# Designing a Minibinder Against a Cupin Type-2 Domain Protein

The target is a cupin type-2 domain-containing protein from Pseudomonadota.

Target sequence: MANNPPIIHIDAIERTAFGQGDEFAARLGRLGPVLGMEKLGCTLVELEPGKKAWPYHLHYGAEELFIILAGSGSLRYDDTQHAIKAGDIIFTPPGENTAHQIINTSNALLRYLALSSMESPELCYYPDSGKYGAYSFMPGAPRKAFIAHEDSAAQYWDGELL

Starting binder, 80 residues: NVLADEIWDVSFEYDDGEYYSAELHIYPDNTVTVTDEDGDEYEFTFDKDDGKLYLEDDDDDEYIQEQANQMFQDVFFMPQ

Co-folded model of the target and the binder:
């Protein structure tokens, strides 16, 4: 059998709705599962006017790259707003002061690619809600996800002494 | 198919600082099952058009369906 070419057109990527409430609404096309990507994550994102996809967040592990394909909007990065438009490339390194969110502040469709290094374990922080998210993708084990508010932290010895 | 065969152990804090954990199994045929801490299993259908899970049984247990959607969004749509 002939090999499938390592090519997919944007129009062929199946979209899935994602969101909550009035402000979070996106169409996502997850390329990783479709193409069998293991070390890179890639998601096609489409935002209608006024919408955002994920909550404002940072990663302690992953590097992320965003490539604006069409339209315009705003990048919230370390609590500063930056105008963005088609042709812009955005790099968000891991660590403190790198929280980011892309928002369609325009009147037209905003389309971009979101790329990431796939890190395991991964730790995310959500500054707007004060939450941590921990994730693990270890081979041969179920994946792990844990989300909690930062003020739920326990003391080291709590529950360890009888 | 938009879904792949995945198994997740999910834990999250809900109101009052209480924690919930469950096993989430995602199937390529748009089936998702949740097995809670007591071993009770619930089966859902994924709707790609709204990104939501819908309980297979016609029981109107909105709480279980809301909890399952919360868990699913925590893992399936990890932030970028």
């Amino acid at each position: 059998m002939a090999n499938n070419p390592p090519i997919i057109h944007i129009d062929a990527i199946e979209r899935t709705a994602f969101g909550q409430g009035d402000e979070f609404a996106a169409r996502l096309g997850r390329l990783g599962p479709v193409l069998g990507m293991e070390k890179l994550g890639c998601t096609l994102v489409e935002l209608e006017p006024g919408k955002k996809a994920w909550p404002y967040h940072l990663h302690y592990g992953a590097e992320e790259l965003f490539i604006i394909l069409a339209g315009s909007g705003s990048l919230r990065y370390d609590d500063t707003q930056h105008a963005i438009k088609a042709g812009d490339i955005i790099f968000t390194p891991p660590g403190e002061n790198t929280a980011h969110q892309i928002i369609n502040t325009s009147n037209a469709l905003l389309r971009y690619l979101a790329l990431s290094s796939m890190e395991s374990p991964e730790l995310c922080y959500y500054p707007d809600s004060g939450k941590y998210g921990a994730y693990s993708f270890m081979p041969g084990a179920p994946r792990k996800a844990f989300i909690a508010h930062e003020d739920s932290a326990a003391q080291y010895w709590d529950g360890e002494l009888l | 198919n938009v879904l792949a065969d995945e198994i997740w152990d999910v834990s999250f804090e809900y109101d009052d600082g209480e924690y919930y954990s469950a096993e989430l199994h995602i199937y390529p045929d748009n089936t998702v099952t949740v097995t809670d801490e007591d071993g009770d299993e619930y089966e859902f259908t994924f709707d790609k058009d709204d990104g939501k899970l819908y309980l297979e049984d016609d029981d109107d247990d909105e709480y279980i369906q809301e909890q399952a959607n919360q868990m699913f969004q925590d893992v399936f749509f990890m932030p970028q």

Everything below is computed: a structure prediction model supplies both the poses and the judgement of each change, and nothing has been measured in an assay.

## Trial 1: P79S

The working design is the best binder so far, which for now is the starting design. If P79S, in the loop at the binder's C-terminal end, were the only difference from it, would predicted binding stay the same?

Result: Yes, it is predicted to remain about the same. The working design is unchanged.

P79 rests against the target's W54, H57 and Y126, and its backbone hydrogen-bonds to H59. S79 gives all that up for a side-chain hydrogen bond to R30. Nearby, the binder's F77 moves off T16, F18 and L28 and onto W54 and H57. Perhaps the new polar contact roughly offsets the lost nonpolar ones.

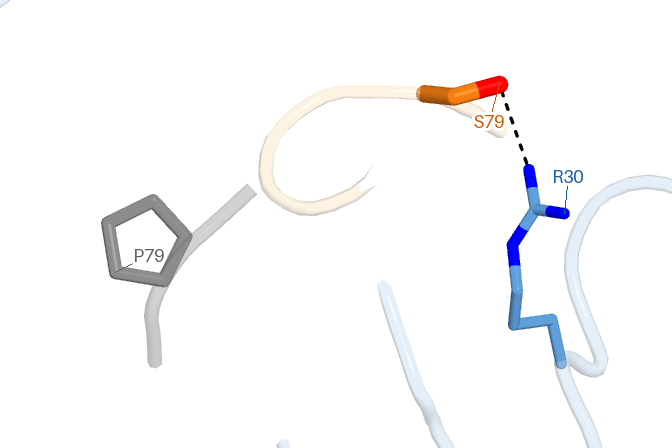
P79S with the old binder laid onto the new pose: the old side chain is gray, the new one orange, and the target's R30 blue. Each close-up shows one of several predicted models, with close polar atoms joined by dashes; a bond that most other predictions lack is treated as absent in the text.

## Trial 2: I7T

I7 sits in the binder's first strand. Is the I7T variant predicted to be better than the working design, worse, or the same?

Result: About the same, by prediction. The working design stays as it was.

Both side chains sit against the target's P142, and both residues keep a backbone-to-backbone hydrogen bond with R143. Threonine is similar in bulk to isoleucine, though a little smaller and more polar, which may be why so little changes.

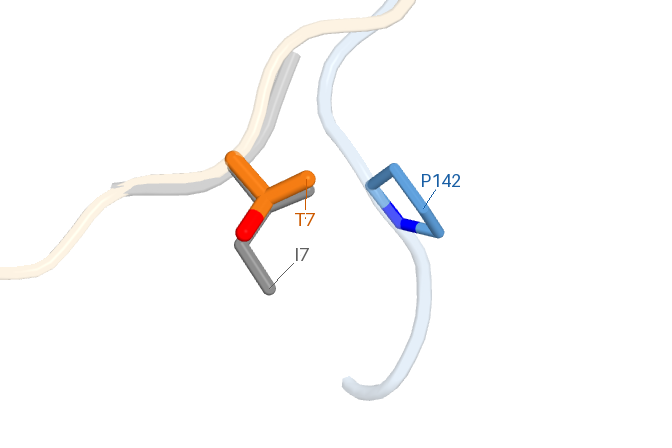
I7T beside the target's P142.

## Trial 3: Q80F

Q80 is the binder's last residue. Where does the Q80F variant stand relative to the working design in predicted binding?

Result: Ahead of it, according to the model. Q80F is carried forward.

Q80's side chain hydrogen-bonds to T43, S116 and the backbone of A114, and touches W54 and A114. F80 loses those side-chain hydrogen bonds but makes much broader contact, reaching G41, C42, T43, W54, E64, F66, A114, L115 and S116. Its backbone bonds to H57 and H100. A likely reason for the gain is that a large aromatic ring suits the nonpolar parts of this pocket, such as W54, F66 and L115.

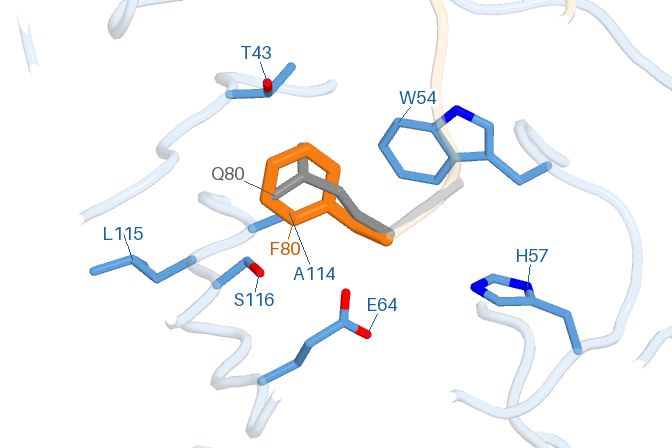
Q80F among the target's T43, W54, H57, E64, A114, L115 and S116.

## Trial 4: G51F + F77L + F80L

G51 is in the fifth strand, while F77 and F80 are in the C-terminal loop. Is this triple variant predicted to improve on the working design?

Result: No, it's a large step backward in the prediction. None of the three changes is kept.

In the working design, G51 makes only slight contact with the target's T16 and A17. F77 lies against T16, F18 and L28, with a backbone hydrogen bond to W54, and F80 fills the broad pocket described above. The model finds no reliable placement for the variant, so there are no new contacts to compare. Two aromatic rings are lost at the interface, which may hurt, but the trial cannot separate the three changes.

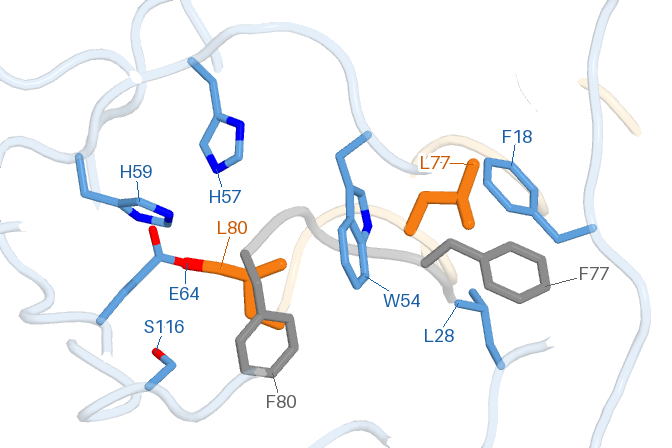
F77L and F80L near the target's F18, L28, W54, H57, H59, E64 and S116.

## Trial 5: E6L + F77L

If E6L, in the first strand, and F77L, in the C-terminal loop, were the only differences from the working design, would predicted binding hold steady?

Result: No, it is predicted to decrease sharply. The working design is unchanged.

E6 forms a salt bridge with the target's R143, and F77 makes the contacts listed in the previous trial. Again the model reaches no dependable pose. Leucine has no charge to offer R143, a plausible part of the problem, but F77L is present too and neither change is tested alone.

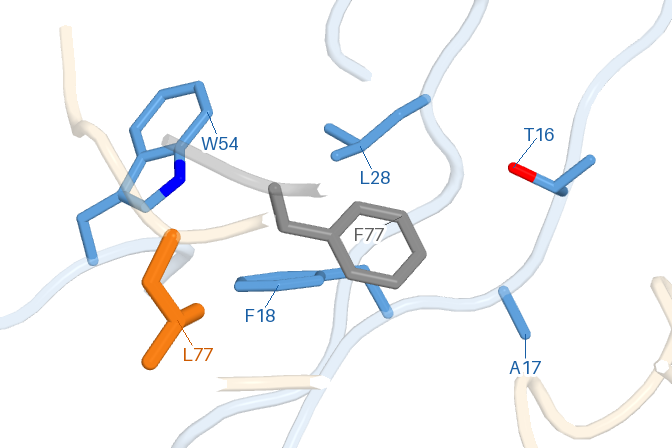
F77L near the target's T16, A17, F18, L28 and W54.

## Trial 6: F76Y

F76 lies in the binder's helix. Is the F76Y variant predicted to be better than the working design, worse, or the same?

Result: Better, by prediction. Y76 joins the working design.

F76 rests on the target's R30 and bonds to it through its backbone. Y76 still rests on R30, but the hydrogen bond now comes from its side chain. Tyrosine keeps the aromatic ring and adds a hydroxyl, which probably suits a neighbor as polar as arginine. The gain comes despite the loss of a hydrogen bond between the binder's E13 and the target's H149.

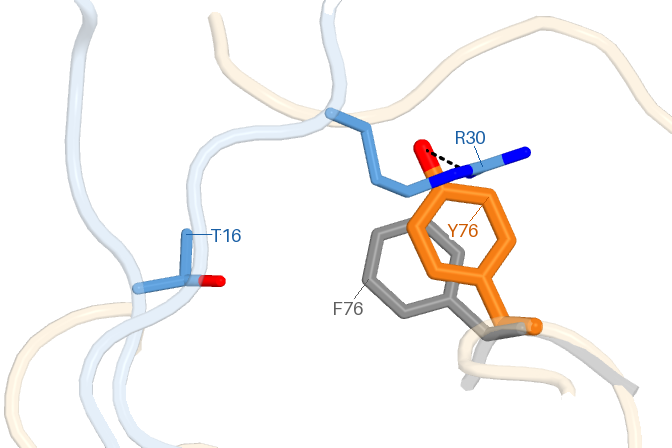
F76Y beside the target's T16 and R30.

## Trial 7: I7E + D50Y + G51V

I7 is in the first strand, D50 in a loop, and G51 in the fifth strand. Where does this variant stand relative to the working design in predicted binding?

Result: Far behind it, according to the model. All three changes are dropped.

I7 sits against the target's P142 and pairs with R143 through its backbone, while D50 and G51 have only light contact with A17. The model gives no trustworthy pose for the variant. One possible cause is the charge that glutamate brings to a spot beside a proline, where uncharged threonine was tolerated. The other two changes could also be responsible.

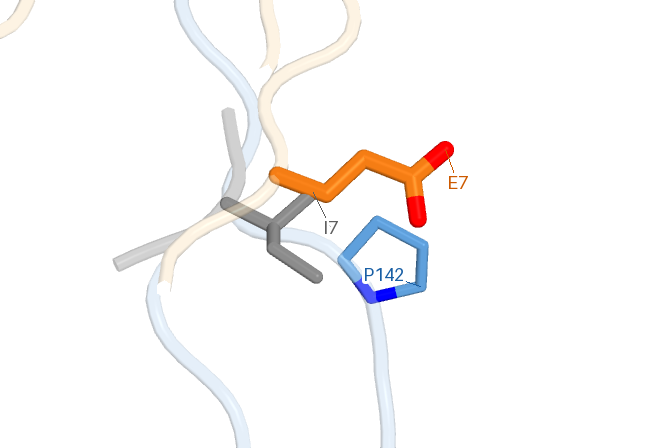
I7E beside the target's P142.

## Trial 8: K48V

K48 is in a loop. Is the K48V variant predicted to be an improvement over the working design?

Result: No, it's a step backward in the prediction. K48 stays.

K48 forms a salt bridge with the target's E14, touches T16, and pairs with A17 backbone to backbone. V48 still touches T16, and its backbone now bonds to that residue, but the links to E14 and A17 are gone. Valine has no charge to pair with E14, which may account for the drop in this setting.

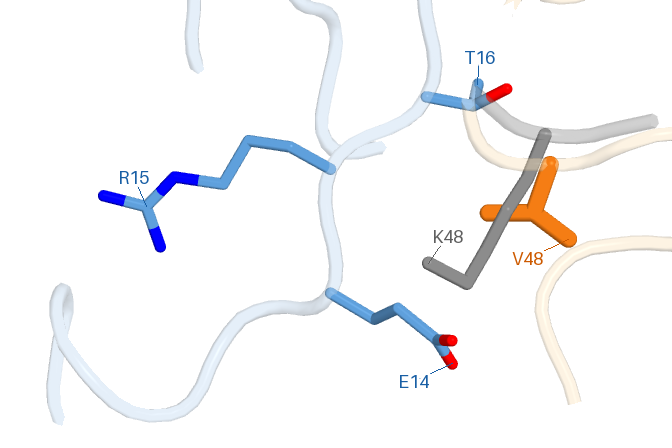
K48V near the target's E14, R15 and T16.

## Trial 9: Q73N

If Q73N, in the helix, were the only difference from the working design, would predicted binding remain the same?

Result: No, it is predicted to decrease. Q73 stays.

Q73 lies against the target's F18, and its side chain hydrogen-bonds to the backbone of G19. N73 loses that bond and only grazes F18. Asparagine has the same amide group on a shorter side chain, so it may simply fall short. Elsewhere, the binder's K52 loses a hydrogen bond to Q20, and F77 loses contact with R30.

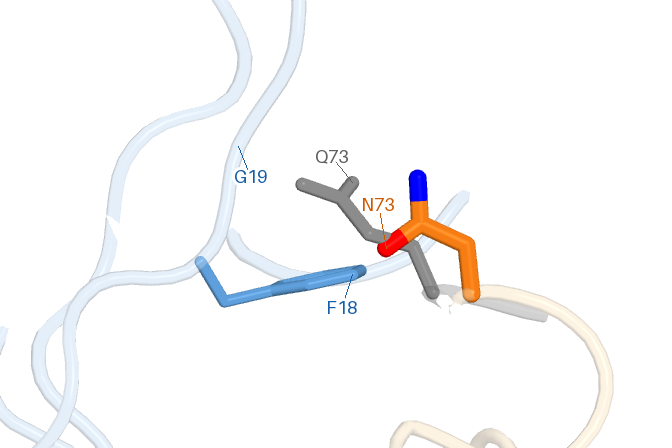
Q73N near the target's F18 and G19.

## Trial 10: S11A + Y14L + F80I

S11 and Y14 are in the first strand, and F80 is the last residue. Is this variant predicted to be better than the working design, worse, or the same?

Result: Much worse, by prediction. The working design is unchanged.

S11 pairs with the target's A145 and I147 through its backbone and touches F146; A11 keeps the F146 contact but pairs only with A145. Position 14 has no steady target contact before or after. I80 keeps contact with just G41 and S116, losing the rest of F80's contacts and its backbone bonds to H57 and H100. Isoleucine is smaller than phenylalanine and lacks its ring, so it may leave the pocket underfilled, though three changes share this outcome.

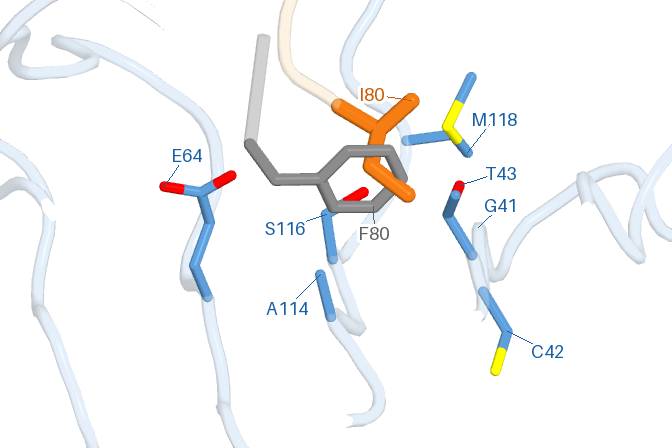
F80I near the target's G41, C42, T43, E64, A114, S116 and M118.

## Trial 11: K48V + D74A + F80Q

This variant revisits V48 in its loop, changes D74 in the helix, and returns position 80 to glutamine. Where does it stand relative to the working design in predicted binding?

Result: Ahead of it, according to the model. All three changes are carried forward.

V48 again gives up the salt bridge with the target's E14, but this time it keeps the backbone pairing with A17 as well as the T16 contact. D74 touches I147; A74 instead bonds to Y135 through its backbone. Q80 regains its side-chain hydrogen bonds to T43, S116 and the A114 backbone, in exchange for F80's wider contact. K48V alone ranked lower, so its effect seems to depend on its surroundings. The contacts don't show which change, or which pairing, brings the gain.

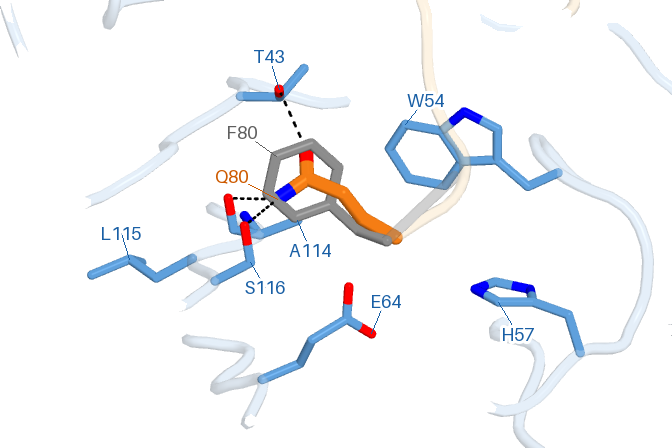
F80Q among the target's T43, W54, H57, E64, A114, L115 and S116.

## Trial 12: V10R

V10 is in the first strand. Is the V10R variant predicted to be an improvement over the working design?

Result: No, it's a large step backward in the prediction. V10 stays.

V10 sits against the target's A145. R10 ends up close to R143, another positive charge, and the whole pose shifts. The binder's E6 loses its salt bridge with R30, while V2 and A4 lose their contacts with T16 and P33. Repulsion between like charges is a likely contributor.

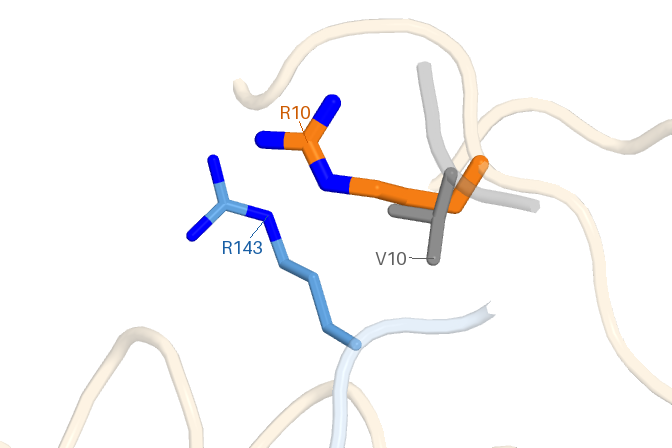
V10R with the old binder laid onto the new pose, beside the target's R143.

## Trial 13: F77W + P79M

If these two changes in the C-terminal loop were the only differences from the working design, would predicted binding remain the same?

Result: No, it is predicted to decrease. Neither change is kept.

F77 touches the target's F18, L28 and R30, and its backbone bonds to W54. W77 loses that bond but spreads over F18, W54, H57, H59, C124, Y126 and Y135. M79 loses P79's contacts with W54, H57 and Y126, and its backbone bonds to R30 instead of H59. Tryptophan's extra bulk may force this rearrangement. More contact at one position does not bring a better prediction here.

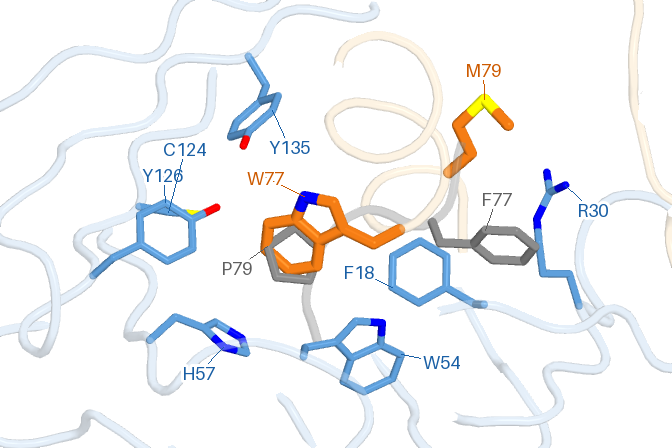
F77W and P79M near the target's F18, R30, W54, H57, C124, Y126 and Y135.

## Trial 14: F12L + F46D + D49K

F12 is in the first strand, F46 in the fourth, and D49 in a loop. Is this variant predicted to be better than the working design, worse, or the same?

Result: Worse, by prediction. The working design is unchanged.

L12 still touches the target's I147, as F12 does, and position 49 has only slight contact with A17 either way. The clearest local loss is at position 46, where phenylalanine rests on T16 and aspartate has no steady contact. Swapping a large nonpolar side chain for a small charged one may explain some of the decline, but the changes are not tested separately.

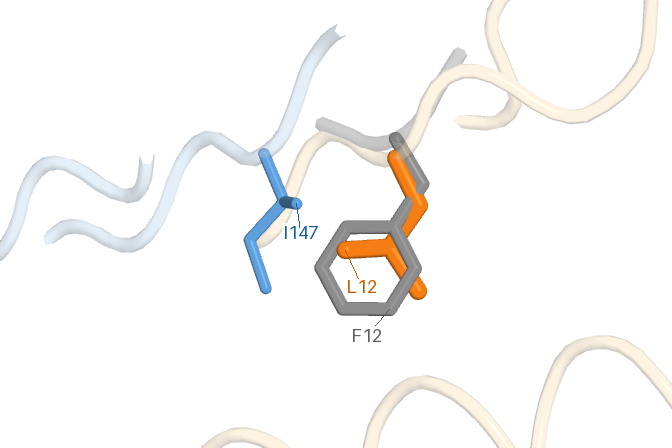
F12L beside the target's I147.

## Trial 15: I7V

Where does the I7V variant, in the first strand, stand relative to the working design in predicted binding?

Result: About level with it, according to the model. I7 stays.

V7 keeps both the contact with the target's P142 and the backbone pairing with R143. Valine is only slightly smaller than isoleucine and equally nonpolar, which fits the flat result. The binder's P79 does lose contact with Y126.

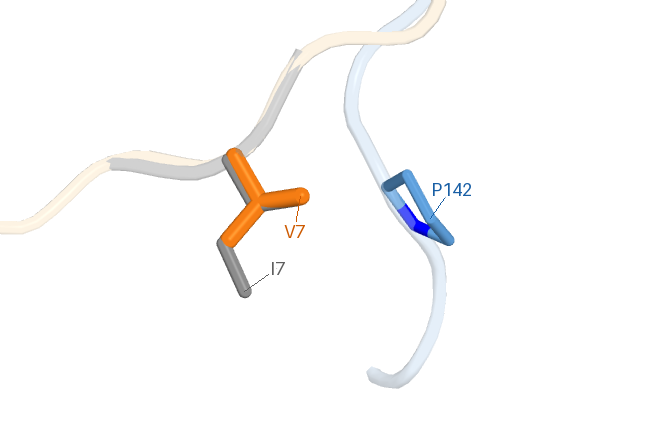
I7V beside the target's P142.

## Trial 16: S11T + F12M

These neighbors sit in the first strand. Is the double variant predicted to be an improvement over the working design?

Result: Yes, an improvement in the prediction. Both changes are carried forward.

T11 keeps the backbone pairing with the target's A145 and I147 and the contact with F146. M12 still rests on I147. Since the contacts match those of the old residues, they don't explain the gain, and it can't be assigned to either change.

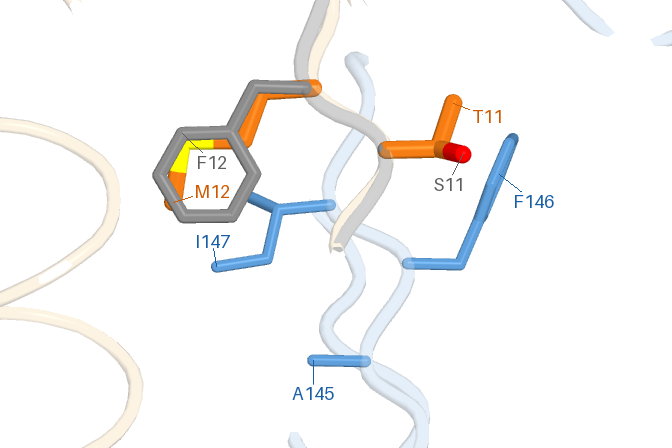
S11T and F12M beside the target's A145, F146 and I147.

## The best design

The S11T + F12M variant is the overall best, and the model ranks it far ahead of the starting design. It differs from the start by S11T, F12M, K48V, D74A and F76Y; position 80 is glutamine again.

Final binder: NVLADEIWDVTMEYDDGEYYSAELHIYPDNTVTVTDEDGDEYEFTFDVDDGKLYLEDDDDDEYIQEQANQMFQAVYFMPQ

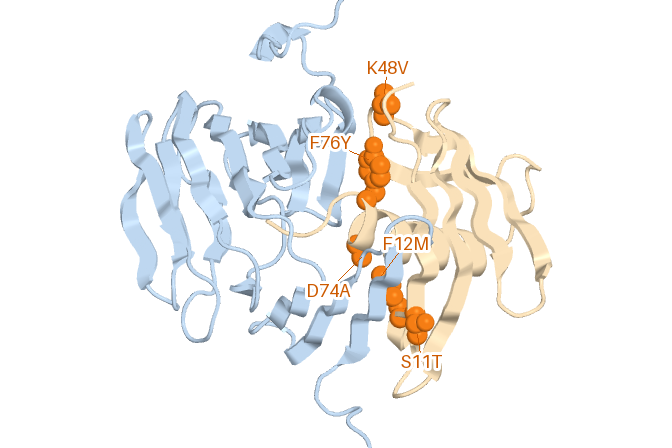
The whole final complex, with the target pale blue, the binder pale orange, and the side chains that differ from the start shown as orange spheres.

## What this target wants from a binder

The predictions favor a first strand that pairs with the target's R143, A145 and I147 through the backbones of residues 7, 9, 11 and 13. Position 7 accepts isoleucine, valine or threonine, while glutamate appears only in a combination that fares badly. Position 10 favors small, nonpolar valine over arginine, which lands near R143. An acid at position 6 suits R143 and R30. Threonine at 11 and methionine at 12 do well together, but their separate effects are unknown.

On the helix, position 73 favors glutamine, long enough to reach G19, and position 76 favors tyrosine over phenylalanine beside R30. Alanine at 74 is supported only as part of a combination. Position 48 depends on context: valine ranks lower alone but belongs to a better combination later.

In the C-terminal loop, phenylalanine at 77 is the safest choice, since leucine and tryptophan appear only in combinations that rank lower. Position 79 tolerates serine. Position 80 can work with phenylalanine's broad contact or glutamine's hydrogen bonds; leucine and isoleucine appear only in much weaker combinations.

The predictions advise against adding positive charge beside R143 or shortening Q73. They also give reason for caution about replacing F46 with an acid, or judging a change by its number of contacts alone.